Q: The target is an Hpt domain-containing protein from Propionivibrio, or possibly one domain of it.

Target sequence: MNAVENARMTNPESRTEQPEGVFAIRNVRAQEALARFAGDRERYAHWLFDFTTHGPAAASQIRQAIANGSHEAAVNLTHALKGRTGMLGMTELHSIALSLEMTLKNGEPAVFWLDELERTAGEMSREILSVLGKDDT

Starting minibinder: SRADRVLEIYQELKEALEKVLERVLEETEGKGLSLEELLEVFDKEAEKEIKKAVKKLKKKNPDISESKLRFFANFGKDEIKKEVRKEFQ

This is the structural model for those sequences.
């Protein structure tokens, strides 16, 4: 599966179906994710903010593990990030993490998906920060 | 930008709390505290700093609620505690 097909598999409707005032975050299916947190908005916000630091850090850790030849660590870190992004409703990042995990398990070169993961995690982090910085409307 | 402002607020809160940790570590050096006892002292001192910092930051950022500022501060406190626990492994 290539990057174009992954982008198409990321549900574009997720950003148009999110209720205003729940967490209008670009490329996050927040209503679905919030249900997994039993509707606890503060708990969901906690883990969204957590991602702004630990998400990009995880991407860097995966790159480092690959550079060190630590294949098992890279796969485990990627699998954990995939789970986290899926749980939080970050559909694009989840798809990228899935592609990276498959690439690593197949022994294929990972640089393309690593670059996409880092770029997209950074963009997600800034989007989350912007949403959390809004006035409490 | 709003993201930049949140990062600046969080960084200010985190740095203030890191200084609290440094002070607590220095003042409790040699007293034989367990990890949990150390973190309890830190929690008490951190709460004093959070109250002061949130009041100051609310004046600077009237459009951000006090509860949101406390959310950022408590997040920073918990992150520092995670790092301390990690160091004791």
């Amino acid at each position: 599966m290539n990057a174009v097909e992954n982008a198409r598999m990321t549900n574009p409707e997720s950003r148009t179906e999110q209720p205003e005032g729940v967490f209008a975050i670009r490329n996050v299916r927040a209503q679905e994710a919030l249900a997994r947190f039993a509707g606890d908005r503060e708990r969901y916000a906690h883990w969204l903010f957590d991602f702004t630091t630990h998400g990009p850090a995880a991407a860097s850790q995966i790159r480092q593990a690959i550079a060190n030849g630590s294949h098992e660590a890279a796969v485990n870190l990627t699998h954990a990030l995939k789970g986290r992004t899926g749980m939080l409703g970050m559909t694009e990042l989840h798809s990228i993490a899935l592609s990276l995990e498959m690439t690593l398990k197949n022994g294929e070169p990972a640089v393309f998906w690593l670059d996409e993961l880092e770029r997209t995690a950074g963009e997600m982090s800034r989007e989350i920060l912007s949403v959390l910085g809004k006035d409490d409307t | 930008s709003r993201a930049d402002r949140v990062l600046e607020i969080y960084q200010e809160l985190k740095e203030a709390l890191e200084k609290v940790l440094e002070r607590v570590l220095e003042e409790t050096e040699g007293k034989g505290l367990s990890l949990e006892e150390l973190l309890e002292v830190f929690d008490k001192e951190a709460e004093k700093e959070i109250k002061k910092a949130v009041k100051k930051l609310k004046k600077k950022n009237p459009d951000i609620s006090e509860s949101k500022l406390r959310f950022f501060a408590n997040f920073g406190k918990d992150e520092i505690k995670k790092e301390v626990r990690k160091e004791f492994q």

A: All structures and binding effects here are computed predictions, not measurements.

Q: Gain, loss or no change from threonine in place of the binder's Ser1?

A: Essentially no change is predicted. Ser1, in a loop at the binder's tip, hydrogen-bonds to target Arg126. Threonine makes no lasting contact, so that bond seems dispensable. The starting design remains the current lead.

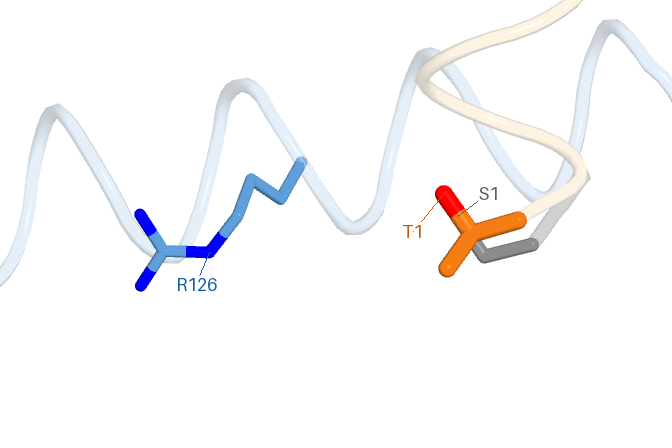
Threonine in place of Ser1 near target Arg126, with the old side chain gray, the new one orange and target residues blue. Here and below, any dashes link polar atoms that lie close in one sampled model; only those that persist from model to model count as bonds in the text.

Q: Indicate whether asparagine in place of Asp4, arginine in place of Lys68 and asparagine in place of Phe72 raise, lower or preserve binding.

A: They lower predicted binding sharply, leaving no reliable model of the complex. In the lead, Asp4 on helix 1 forms a salt bridge with target Arg126. On helix 3, Lys68 pairs with target Asp136 and hydrogen-bonds to the backbone of Leu132 and Lys134, while Phe72 rests against target Phe49. Losing a charge or an aromatic ring could hurt, but the effects cannot be separated.

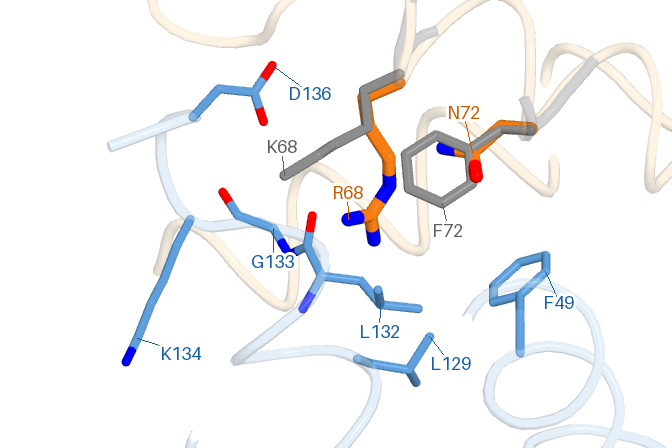
Arginine at 68 and asparagine at 72, overlaid on the lead's pose by target Phe49, Leu132 and Asp136.

Q: Explain whether a mutant with glutamine in place of Ser1, leucine in place of Arg2 and asparagine in place of Phe71 gains or loses affinity.

A: It loses much of its predicted affinity, and its placement is uncertain. Arg2 on helix 1 normally hydrogen-bonds to the backbone of target Ser130 and lies along Gly133 and Lys134. Phe71 on helix 3 covers target Ala45, His46 and Phe49. Small, polar asparagine probably suits that patch poorly, though the other changes may contribute.

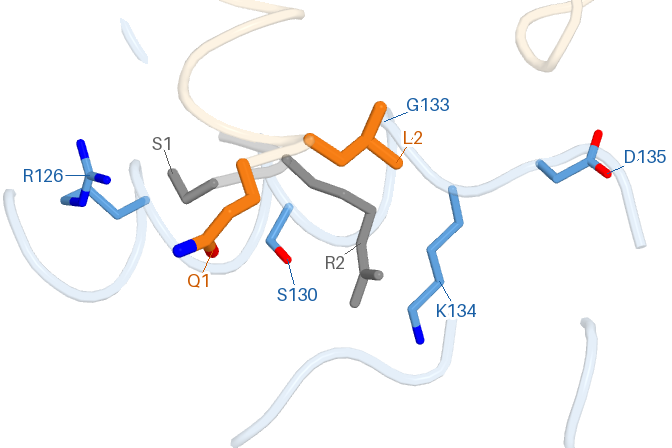
Leucine at 2 and glutamine at 1, overlaid on the lead's pose by target Arg126, Ser130 and Lys134.

Q: Gain, loss or no change from methionine in place of Tyr10?

A: A large predicted loss, with no dependable bound structure. Tyr10 on helix 1 sits against target Phe49. Methionine is hydrophobic but flexible, and may not reproduce the fit of tyrosine's flat ring.

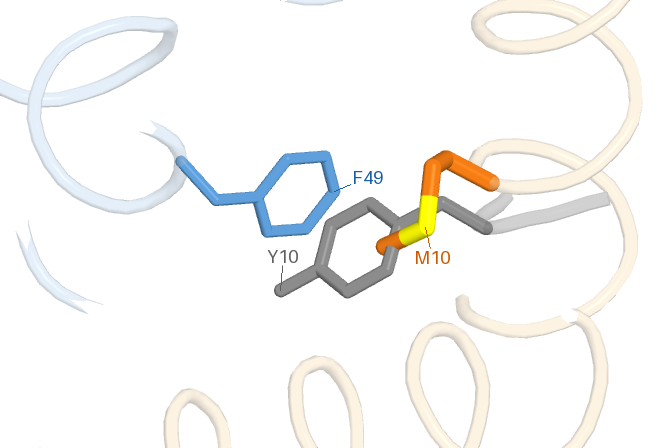
Methionine in place of Tyr10, with target Phe49.

Q: Do alanine in place of Ser1, aspartate in place of Ser65 and arginine in place of Lys82 raise, lower or preserve binding?

A: They lower it greatly in the prediction, which cannot settle on a binding arrangement. In the lead, Ser1 bonds to target Arg126, the loop residue Ser65 hydrogen-bonds to target Asp136, and Lys82 on helix 3 only grazes target Asp50. No single change can be blamed.

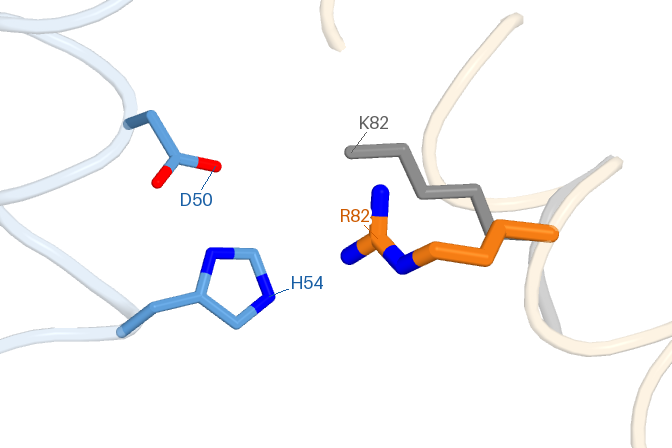
Arginine in place of Lys82, overlaid on the lead's pose by target Asp50 and His54.

Q: Does affinity rise or fall with glutamate in place of Arg2, aspartate in place of Lys68 and isoleucine in place of Phe72?

A: Predicted affinity falls steeply, and the docking is unresolved. Aspartate would put a negative charge where Lys68 pairs with target Asp136. Arg2's charge is also reversed, and the ring that meets target Phe49 from position 72 is gone. Any of these could matter.

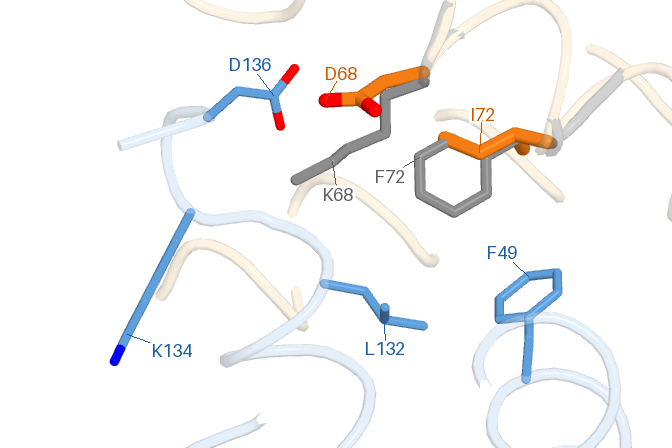
Aspartate at 68 and isoleucine at 72, overlaid on the lead's pose by target Phe49, Leu132, Lys134 and Asp136.

Q: Gain, loss or no change from tryptophan in place of Tyr10?

A: A large predicted loss, without a trustworthy pose. Aromatic character alone is apparently not enough beside target Phe49. The larger double ring may not fit the space tyrosine fills.

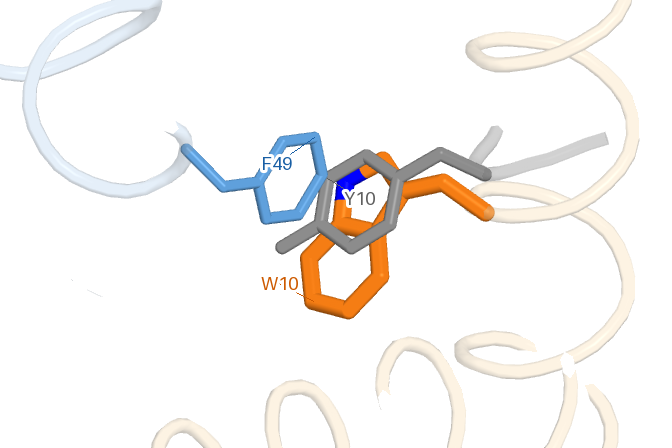
Tryptophan in place of Tyr10, with target Phe49.

Q: Indicate whether leucine in place of Ala3, arginine in place of Asp63 and leucine in place of Phe71 raise, lower or preserve binding.

A: They lower predicted binding markedly, and no convincing complex emerges. Ala3 on helix 1 normally nestles against target Leu129, and the loop residue Asp63 brushes target Asp135. Leucine might crowd position 3, or cover target Ala45, His46 and Phe49 less well than Phe71 does, but neither is tested alone.

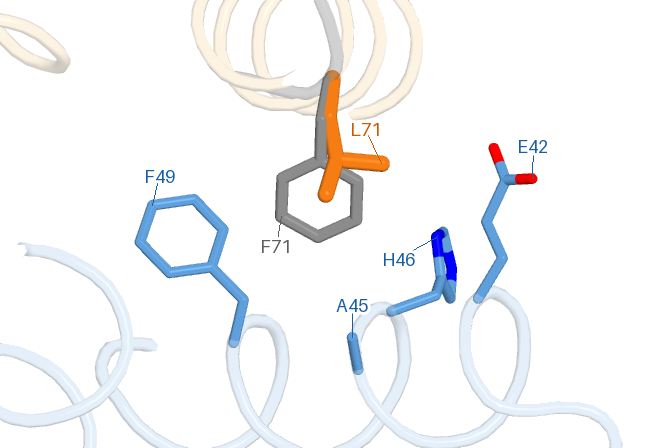
Leucine in place of Phe71, overlaid on the lead's pose by target Glu42, Ala45, His46 and Phe49.

Q: Explain whether glycine in place of Tyr10 gains or loses affinity.

A: It is predicted to lose a great deal, with the binder's position left in doubt. Glycine offers target Phe49 no side chain, and its flexibility may also loosen helix 1.

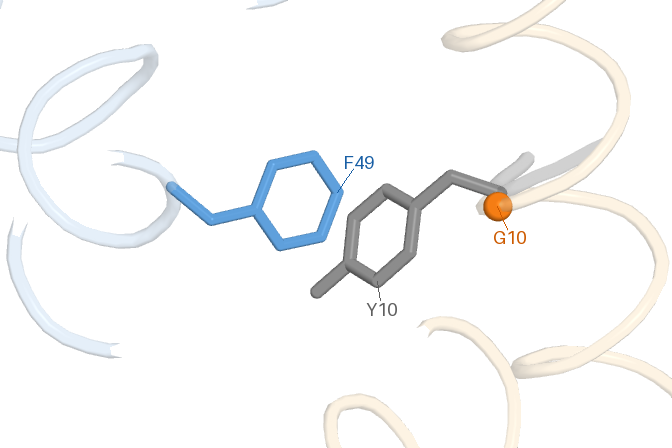
Glycine in place of Tyr10, with target Phe49.

Q: Gain, loss or no change from lysine in place of Arg2, phenylalanine in place of Ile64 and histidine in place of Phe75?

A: A predicted gain, and this mutant becomes the current lead. Lys2 gives up arginine's hydrogen bond but lies along target Ser130, Gly133 and Lys134. In the loop, Phe64 presses on target Gly133, which isoleucine hardly reaches. Glycine's lack of a side chain may leave room for the ring. His75 on helix 3 keeps phenylalanine's contacts with target His46 and Phe49, but not Asp50.

Elsewhere, binder Val6 takes up a contact with target Leu132 as Lys68 stops packing there, and the binder's backbone at Asp63 and Ser65 gains hydrogen bonds to target Asp136. The credit belongs to the changes as a set.

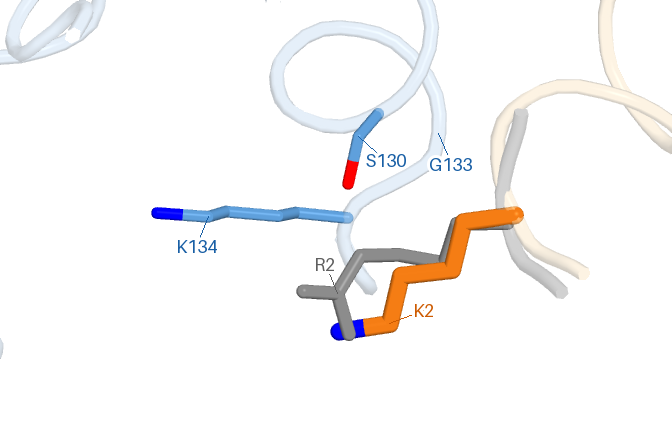
Lysine in place of Arg2, with target Ser130, Gly133 and Lys134.

Q: Do isoleucine in place of Phe64, valine in place of Lys68 and isoleucine in place of Phe71 raise, lower or preserve binding?

A: They lower predicted binding severely, and the bound arrangement is unclear. The mutant lacks the rings that meet target Gly133 and the patch around Phe49. Valine also cannot supply Lys68's salt bridge or hydrogen bonds. How much each loss matters is unknown.

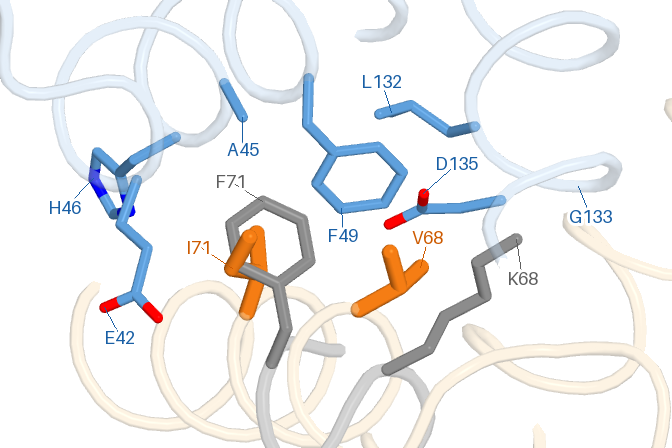
Isoleucine at 71 and valine at 68, with target residues including His46, Phe49, Leu132 and Asp135.

Q: Does affinity rise or fall with methionine in place of Val6?

A: It falls far in the prediction, which yields no credible pose. Val6 on helix 1 fits against target Leu129 and Leu132. Methionine is also nonpolar, so its extra length is a plausible problem.

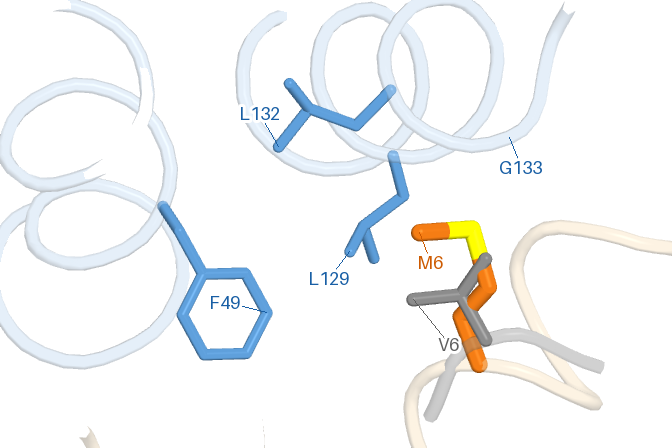
Methionine in place of Val6, with target Phe49, Leu129, Leu132 and Gly133.

Q: Gain, loss or no change from aspartate in place of Ser65 on its own?

A: A predicted gain, giving a new current lead. Asp65 keeps the backbone hydrogen bond and packing with target Asp136, but loses serine's side-chain bond and brings like charges together. Binder Lys68 also stops packing against that target residue. These contacts do not explain the gain. The earlier mutant containing this change fared poorly, but it had other changes and a different parent.

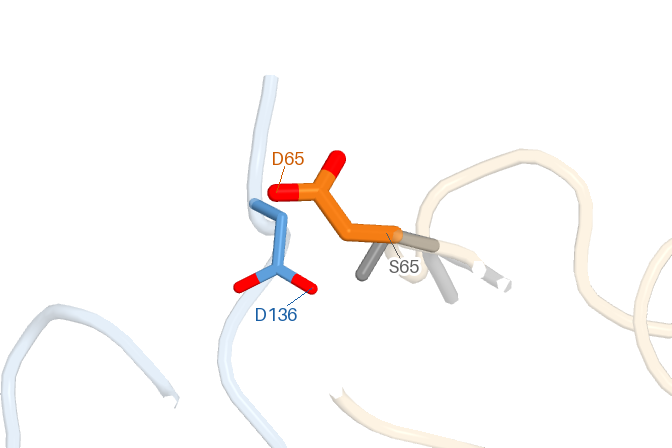
Aspartate in place of Ser65, with target Asp136.

Q: Indicate whether asparagine in place of Asp78 raises, lowers or preserves binding.

A: It raises predicted binding and is carried forward. Neither residue holds a contact with the target from this spot on helix 3. However, binder His75 gains a hydrogen bond to target His46, while binder Glu79 loses one to target His54. The benefit may be indirect, perhaps from less negative charge on a helix facing target Asp50.

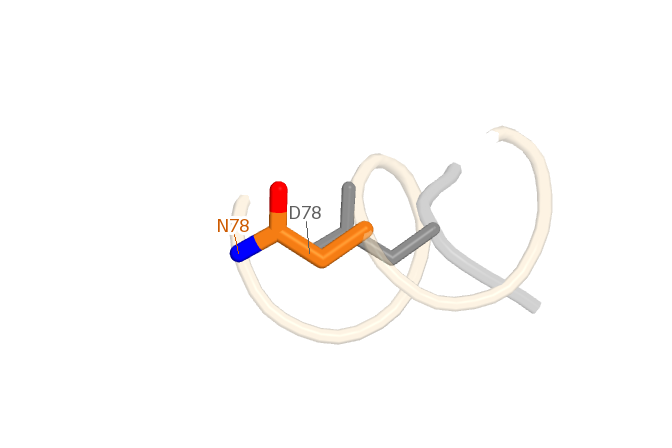
Asparagine in place of Asp78, with no target residue close enough to show.

Q: Explain whether alanine in place of Ser67 gains or loses affinity.

A: Neither; predicted affinity is about the same. Both side chains are small, and neither engages the target consistently from this position on helix 3. The current lead keeps serine.

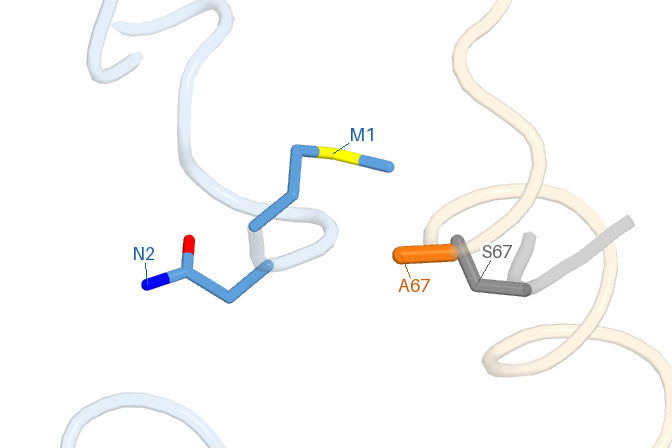
Alanine in place of Ser67, with target Met1 and Asn2.

Q: Gain, loss or no change from alanine in place of Lys2?

A: A large predicted loss. Alanine still touches target Ser130 and Gly133 but no longer reaches Lys134. Lysine's length or charge may matter, though the missing contact hardly explains so large a drop.

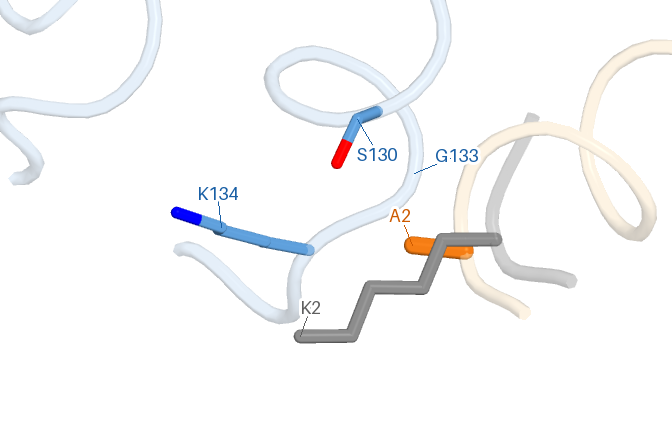
Alanine in place of Lys2, with target Ser130, Gly133 and Lys134.

Q: Does valine in place of Tyr10 raise, lower or preserve binding?

A: It lowers predicted binding substantially. Valine still touches target Phe49, but other contacts shift. Binder His75 lets go of target His46 and Asp50, while binder Ala3 picks up target Ser130 and binder Glu79 picks up target His54. Given the other replacements here, tyrosine's particular size and shape probably help seat the binder.

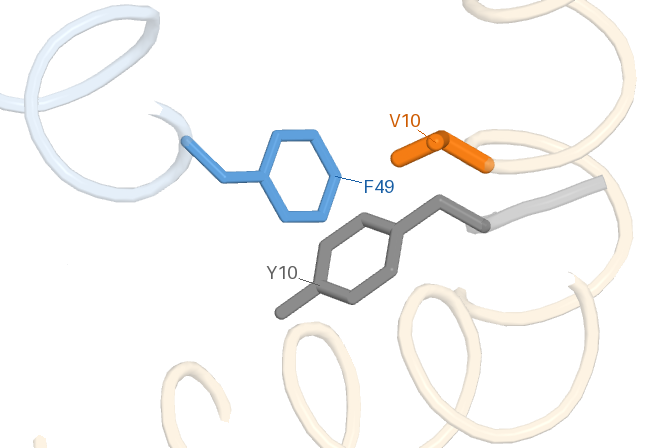
Valine in place of Tyr10, with target Phe49.

Q: Which design comes out best overall?

A: The mutant that introduces Asn78, which also carries Lys2, Phe64, Asp65 and His75. It is predicted to bind far better than the starting design, with a confidently modelled interface.

Final sequence: SKADRVLEIYQELKEALEKVLERVLEETEGKGLSLEELLEVFDKEAEKEIKKAVKKLKKKNPDFDESKLRFFANHGKNEIKKEVRKEFQ

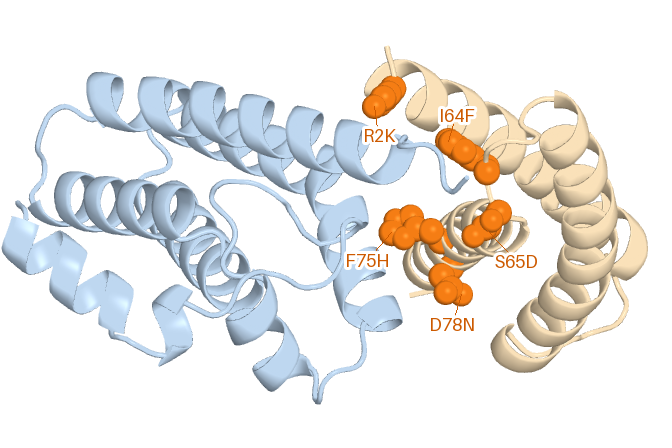
The final complex, with the target pale blue, the binder pale orange and side chains that differ from the start as orange spheres.

Q: What does this target want from a binder?

A: The predictions favor a closely fitted nonpolar surface over target Phe49, Leu129 and Leu132. Binder Tyr10, Phe71, Phe72 and His75 gather rings around the first, while Ala3, Val6 and Leu7 cover the leucines. Single changes support tyrosine at 10 and compact valine at 6. The case for the phenylalanines rests on combined changes.

Around that core, the favored design has lysine at 2 along target Ser130, Gly133 and Lys134, and phenylalanine at 64 over target Gly133. Binder Asp4, Arg5 and Lys68 form salt bridges with target Arg126, Asp135 and Asp136 respectively, though none is tested alone. Aspartate at 65 and neutral asparagine at 78 each improve predicted binding for less obvious reasons, while positions 1 and 67 tolerate conservative swaps.

The predictions argue against replacing Tyr10, lengthening Val6 or trimming Lys2 to alanine, and more tentatively against disturbing Lys68, Phe71 or Phe72.